The target was ribosome maturation factor RimM from unclassified Betaproteobacteria, a protein that helps assemble the small ribosomal subunit. Its binding site combined a largely hydrophobic stretch of β-strands with neighbouring loops, including a C-terminal tail bearing tryptophans and glutamates.

The target sequence, possibly a single domain of the protein: MPRRPPDRLIGMGRVAGSYGVRGWIKVAPGGGVAETLVGTREWWIGERPYGVAEARLHSGTVIAQLAGVESREAALALKGAEVAVPREALPPVAEGHYYLADLVGLEVLNQQGERLGAVRQWISNGAQDVMEVAGERTRLIPWVSAIVKRVDLERGQVVVEWSAEW

The starting design, a 72-residue minibinder: SNWRETYLAKKKYYHERFKDASPEFIKLMNFFLGIFLKRFKQMEEEGKSDKAFDKLFDKMEKVIVDLYKENQ

Modelled complex:
């Protein structure tokens, strides 16, 4: 019976194709995550875990040798698949910083103290994020400095400048 | 009903105001304009007051202007 994936897998990029003839893959990383991805040693691709023997930055992409992926054909078979890592494999964030994924489930309040709901998920166009808030109805709140006023991980709260009527 | 005319006028105004901005910013602006449009349509279906619409229009402008400043 295969092991189940970790409860939380964080998408880091997508396999763009093979690199060379020895089974390396080329990964197109998500924005800002290339160095983080290179530092991880287990990638989940197509619902399966792969050990990462070697990974390095290459011309704005990440190239990697995966355990058991040793031919061009095997590497090409992974093309198009999302590359994800377990949340716990991500490095600790600096004080005052956070991964957006860690905010899922937090209470969302406006500056008047009214509860708008809880963070359900993130909608992204690759460069900007929208916070989906599950409350009396679904709210879509732009994740920008004009709106997001405080993230309080200790109290489990996100405070936004957003009317309860919106 | 009146909100649709206001939205279109503001969208046209932002496109003229930022016509020389980067293609990346224009794409970002259009993304958030679409998010706000979706909410305006929902507010009409919910029967929200004109005051609620006016406040959301003010917030939309603040978001667009701040995005421009942050993307210089």
């Amino acid at each position: 019976m295969p092991r189940r994936p970790p409860d939380r897998l964080i998408g880091m990029g997508r396999v763009a194709g093979s690199y060379g003839v020895r089974g390396w893959i080329k990964v197109a990383p998500g924005g800002g995550v290339a160095e983080t991805l290179v530092g991880t040693r287990e990638w989940w691709i197509g619902e399966r875990p792969y050990g990462v023997a070697e990974a390095r930055l290459h011309s704005g992409t990440v190239i990697a040798q995966l355990a058991g992926v040793e031919s061009r054909e095997a590497a090409l078979a992974l093309k198009g698949a999302e590359v994800a890592v377990p949340r716990e494999a991500l490095p600790p964030v600096a004080e005052g910083h956070y991964y957006l994924a860690d905010l899922v489930g937090l209470e969302v309040l406006n500056q008047q103290g009214e509860r708008l709901g809880a963070v359900r998920q993130w909608i992204s166009n690759g460069a900007q994020d929208v916070m989906e808030v599950a409350g009396e109805r679904t709210r879509l709140i732009p994740w920008v400095s004009a709106i997001v006023k405080r993230v309080d991980l200790e109290r489990g709260q996100v405070v936004v400048e957003w009317s309860a009527e919106w | 009903s009146n909100w649709r005319e206001t939205y279109l006028a503001k969208k046209k105004y932002y496109h003229e105001r930022f016509k020389d901005a980067s293609p990346e910013f224009i794409k970002l602006m259009n993304f958030f304009l679409g998010i706000f449009l979706k909410r305006f349509k929902q507010m009409e279906e919910e029967g929200k007051s004109d005051k609620a619409f006016d406040k959301l229009f003010d917030k939309m402008e603040k978001v667009i202007v701040d995005l421009y400043k942050e993307n210089q």

The binder's second helix lay across the target's Q128, V130, L140 and P142, while its third faced A146, I147 and the tail. All structures and binding outcomes here are computed predictions, with no measurements behind them. Each variant was built on, and compared with, the best design so far, called the template.

The first variant carried L56M, in helix 3, where the leucine had rested against the target's W166. Predicted binding was greatly diminished, and the template was kept. The variant could not be placed reliably on the target, so its contacts offered no explanation. Possibly a branched leucine suited this spot better than a longer, more flexible methionine.

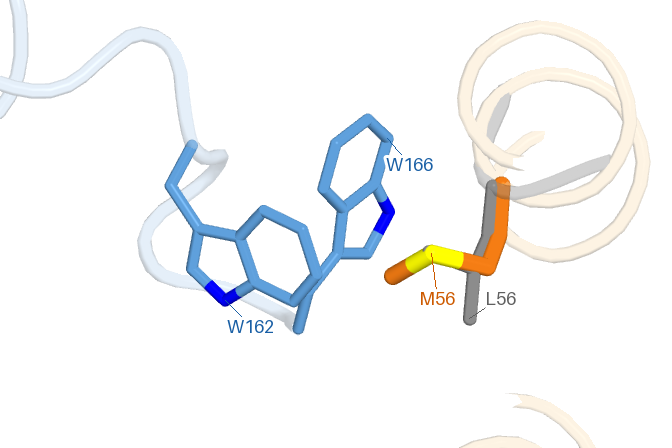
L56M is laid onto the earlier design's pose beside target W162 and W166, with the old side chain gray, the new one orange and target residues blue. Here and below, any dashes link polar atoms that lie close in one sampled model; the text goes by what most predictions agree on, which may be fewer bonds.

A52L enlarged a helix 3 alanine that had only grazed the target's E165 and W166. The change increased the binder's predicted affinity, and this variant became the template. The leucine packed against E165, so the gain plausibly came from closer contact with the tail.

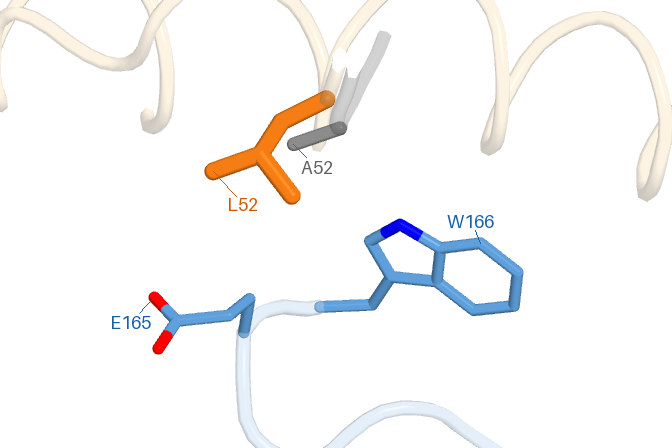
A52L is shown with target E165 and W166.

The next variant combined R39W with L56M. In helix 2, R39 had hydrogen-bonded to the backbone of the target's E165 and W166 and leaned on W166 and the like-charged R137; L56 had also touched W166. Under these edits the modelled interface became weaker, and neither was kept. W39 packed against the target's W162 and W166, and M56 stayed on W166, but the binder's F36 lost W162 and its K48 lost a salt bridge to E165. The bulky indole may have rearranged the packing around the tail, though the two edits shared the result.

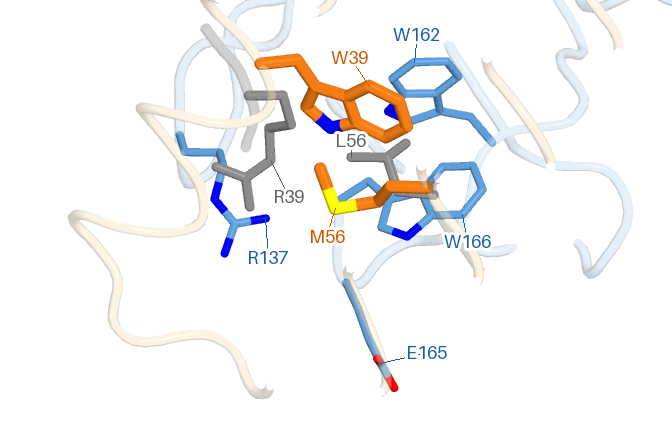
R39W and L56M are shown with target R137, W162, E165 and W166.

E61D shortened a helix 3 glutamate that had made no lasting contact with the target. This form was predicted to perform about on a par with the template and was not adopted. The aspartate made no lasting contact either, as one might expect of a conservative edit away from the interface.

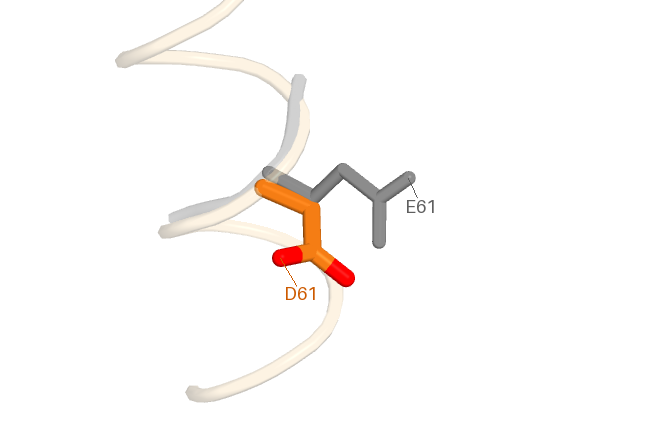
E61D is shown, with no target residue near enough to draw.

K48N was examined next, in the loop between helices 2 and 3, where the lysine had formed the salt bridge to the target's E165. Predicted binding was diminished, so the lysine stayed. The asparagine found no steady partner, and a new contact between the binder's L52 and the target's W166 apparently did not make up for the lost charge pair.

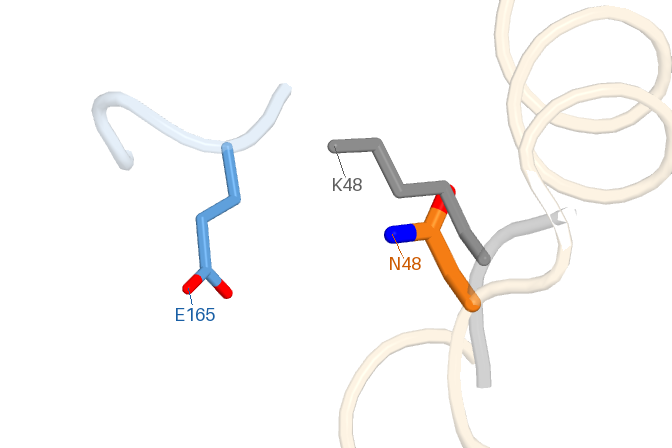
K48N is shown with target E165.

K59Y and V63G came together in helix 3. K59 had lain along the target's I147 and W166 and paired with E161, while V63 had touched I147. The edits decreased predicted affinity and were dropped. The tyrosine packed against E161, W162 and W166 and hydrogen-bonded to the E161 backbone, but the salt bridge was gone and neither position held I147. Uncovering that isoleucine could have been costly, as could putting glycine in a helix; the effects could not be separated.

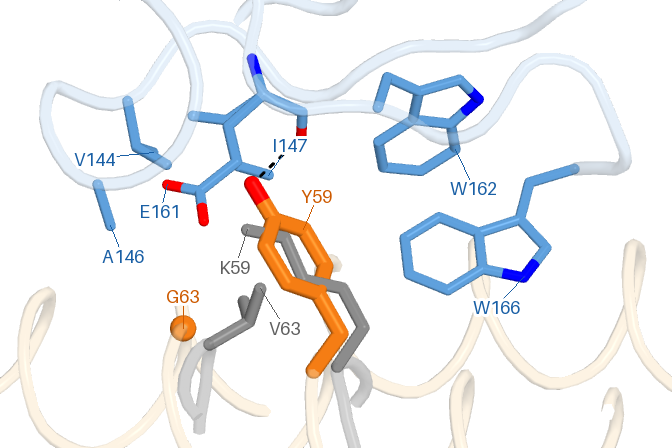
K59Y and V63G are shown with target V144, A146, I147, E161, W162 and W166.

R39W was then made alone, replacing the arginine that sat against the target's R137 and bonded to the tail's backbone. The interface was predicted to become far weaker, and the template stood. No dependable binding geometry emerged. Tryptophan may simply have been too bulky here, although the contacts did not explain why R39W and L56M had been less damaging together than either was alone.

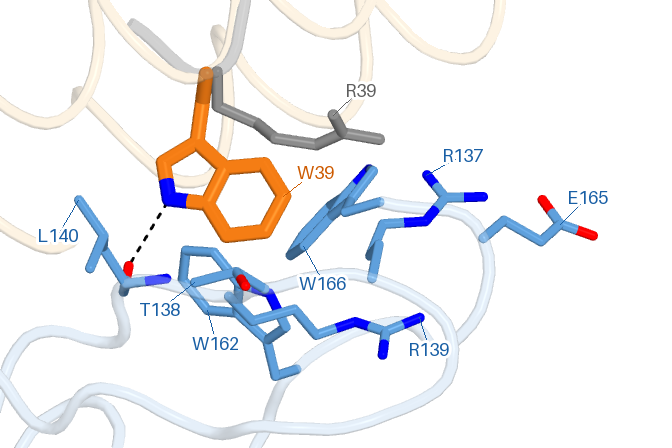
R39W is shown with target residues including R137, L140, W162, E165 and W166.

Another variant paired K48Y with V63I, changing the lysine that bridged to the target's E165 and the valine that met I147. It performed worse than the template in the prediction and was set aside. Its position on the target was too uncertain for contacts to be read. Loss of the salt bridge would fit with K48N, but the larger side chain at 63 might also have contributed.

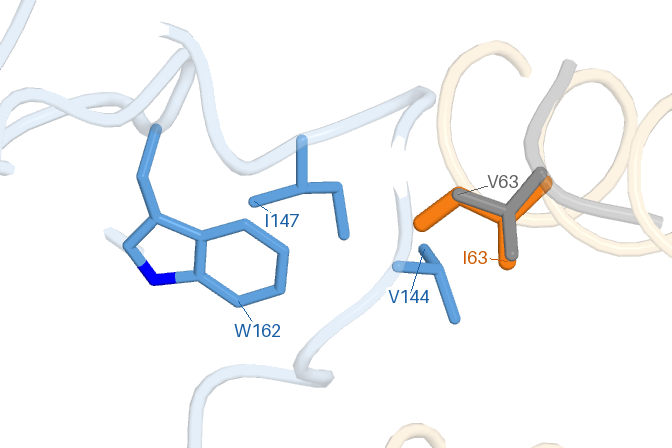
V63I is shown with target V144, I147 and W162.

R39T put a small, neutral residue in place of the arginine that had touched the target's R137, E165 and W166. Predicted binding was greatly enhanced, and this variant became the template. The threonine gave up the backbone hydrogen bonds but still packed against W166, and the binder's Q42 and E46 now settled against R137, although its K48 also came near that positive charge. The likely benefit was relief of repulsion and crowding between the two arginines. Tryptophan had removed the charge too, which suggested that small size mattered as well.

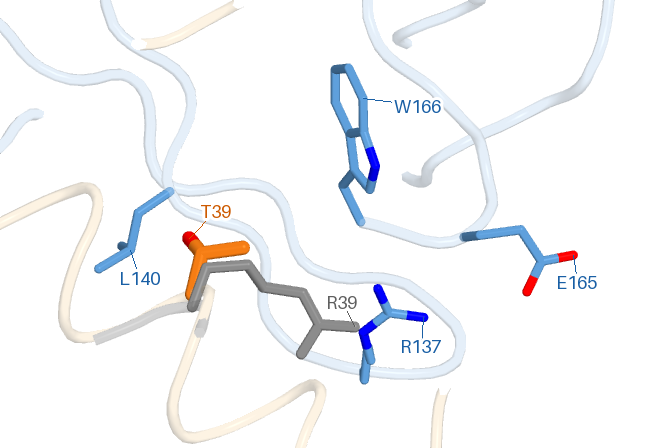
R39T is shown with target R137, L140, E165 and W166.

F31H altered a helix 2 phenylalanine that had spread over the target's I123, N125, Q128 and V130. The change sharply decreased predicted affinity and was not kept. Histidine still reached N125, Q128 and V130 but lost I123. Its smaller, more polar ring was probably a poor cover for the hydrophobic side chains of these strands.

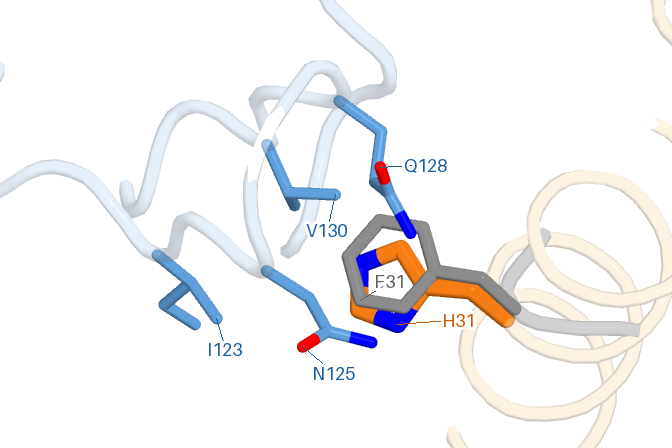
F31H is shown with target I123, N125, Q128 and V130.

L28D and L52A were made together. In helix 2, L28 had rested on the target's Q128, while L52 had packed against E165 and hydrogen-bonded through its own backbone to W166. Under this pair the modelled interface became stronger, and both edits entered the template. D28 kept the Q128 packing and added hydrogen bonds to N125 and Q128, and the restored A52 made the same contacts as the leucine. Among other shifts, the binder's F31 gained the target's S124, and its K48 exchanged the E165 salt bridge for simple packing. An aspartate accepting hydrogen bonds from a polar loop was an attractive explanation, but no variant tested L28D alone.

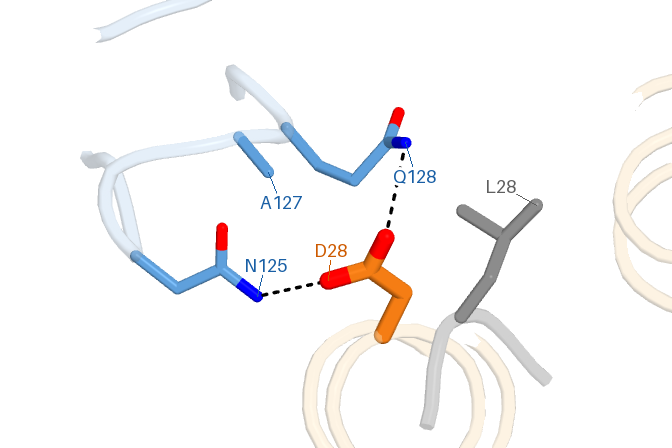
L28D is shown with target N125, A127 and Q128.

K27E reversed the charge of a helix 2 lysine that had only brushed the target's N125 and A127. This form was predicted to bind about as well as the template, which was retained. The glutamate just skimmed N125, and was probably too peripheral for its charge to count.

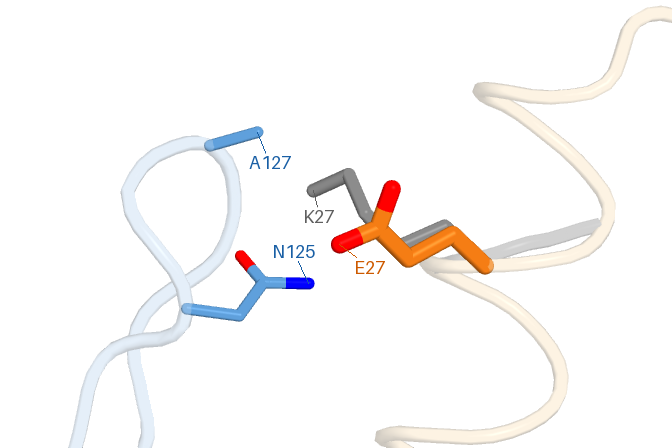
K27E is shown with target N125 and A127.

K59E reversed another charge, that of the lysine that paired with the target's E161 and lay on I147 and W166. Predicted binding was essentially unaffected, and the edit was not carried forward. The glutamate kept both packing contacts, and although it sat near the like-charged E161, the binder's K62 took over the salt bridge. Preserved packing and a compensating neighbour probably accounted for the tolerance.

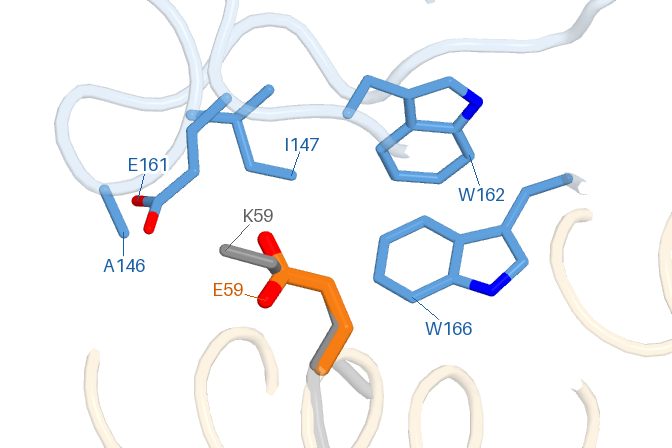
K59E is shown with target A146, I147, E161, W162 and W166.

V65T introduced a hydroxyl at a helix 3 position that had no persistent contact with the target. The change did not appreciably alter predicted affinity, so the template remained. The threonine, similar in shape to valine, likewise stayed out of the interface.

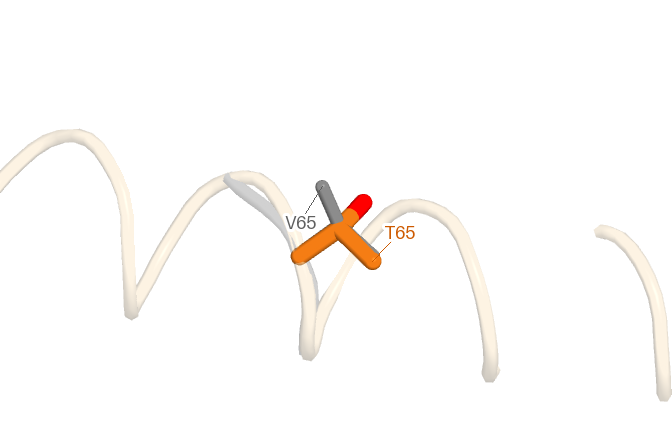
V65T is shown, with no target residue close enough to include.

K27S shortened the lysine at the fringe of the target's N125 and A127. The modelled interface became neither noticeably stronger nor weaker, and the edit was left out. Serine made only glancing contact with N125, supporting the view that this side chain contributed little.

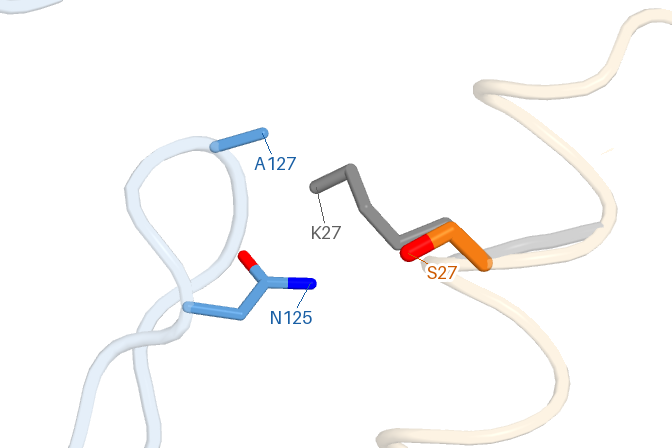
K27S is shown with target N125 and A127.

F31V replaced the ring that by now covered the target's I123, S124, N125, Q128 and V130. This form was predicted to perform worse than the template and was discarded. Valine reached only N125. The binder's D28 also lost its hydrogen bond to Q128 and its L56 lost W162, while its L67 and E70 gained contacts with Q128 and S145, respectively. Valine was presumably too short to span the patch. Histidine had kept more of the contacts yet cost more against its own template, hinting that nonpolar character mattered alongside reach.

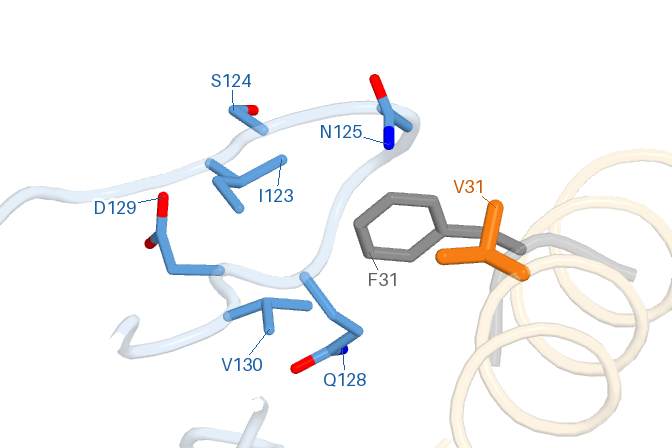
F31V is shown with target I123, S124, N125, Q128, D129 and V130.

The best design overall was the template produced by L28D and L52A. With position 52 back to alanine, it differed from the start only by L28D and R39T. It was predicted to bind far better than the starting design, through a confidently modelled interface.

Its sequence was: SNWRETYLAKKKYYHERFKDASPEFIKDMNFFLGIFLKTFKQMEEEGKSDKAFDKLFDKMEKVIVDLYKENQ

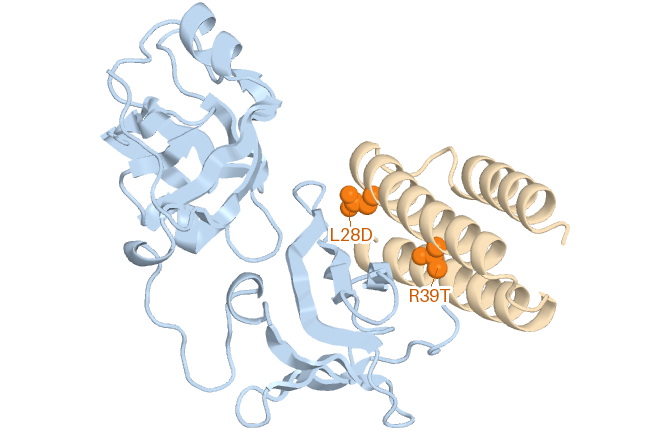
The final complex is shown with the target pale blue, the binder pale orange and the side chains that differ from the start as orange spheres.

Taken together, the predictions favored a hydrophobic face on helix 2, with the binder's F31, F32, I35 and F36 covering the target's I123, V130, L140, P142, V144 and W162. Of these positions only 31 was varied, and there a large nonpolar ring was preferred to histidine or valine. Beside that face, the favored design had an aspartate at 28 to hydrogen-bond with the target's N125 and Q128. At 39 the predictions favored a small, neutral threonine, with the binder's Q42 and E46 engaging the target's R137.

Along helix 3, they favored leucine at 56 against the tail's tryptophans, and designs that kept the target's I147 covered by valine at 63 and a long side chain of either charge at 59. Leucine at 52 helped in the starting design, but alanine sufficed in the best one. Lysine at 48, next to the target's E165, was preferred where tested, while binder positions 27, 61 and 65 tolerated the edits tried. The choices to avoid, by these predictions, were arginine or tryptophan at 39, methionine at 56, and a smaller or more polar residue at 31.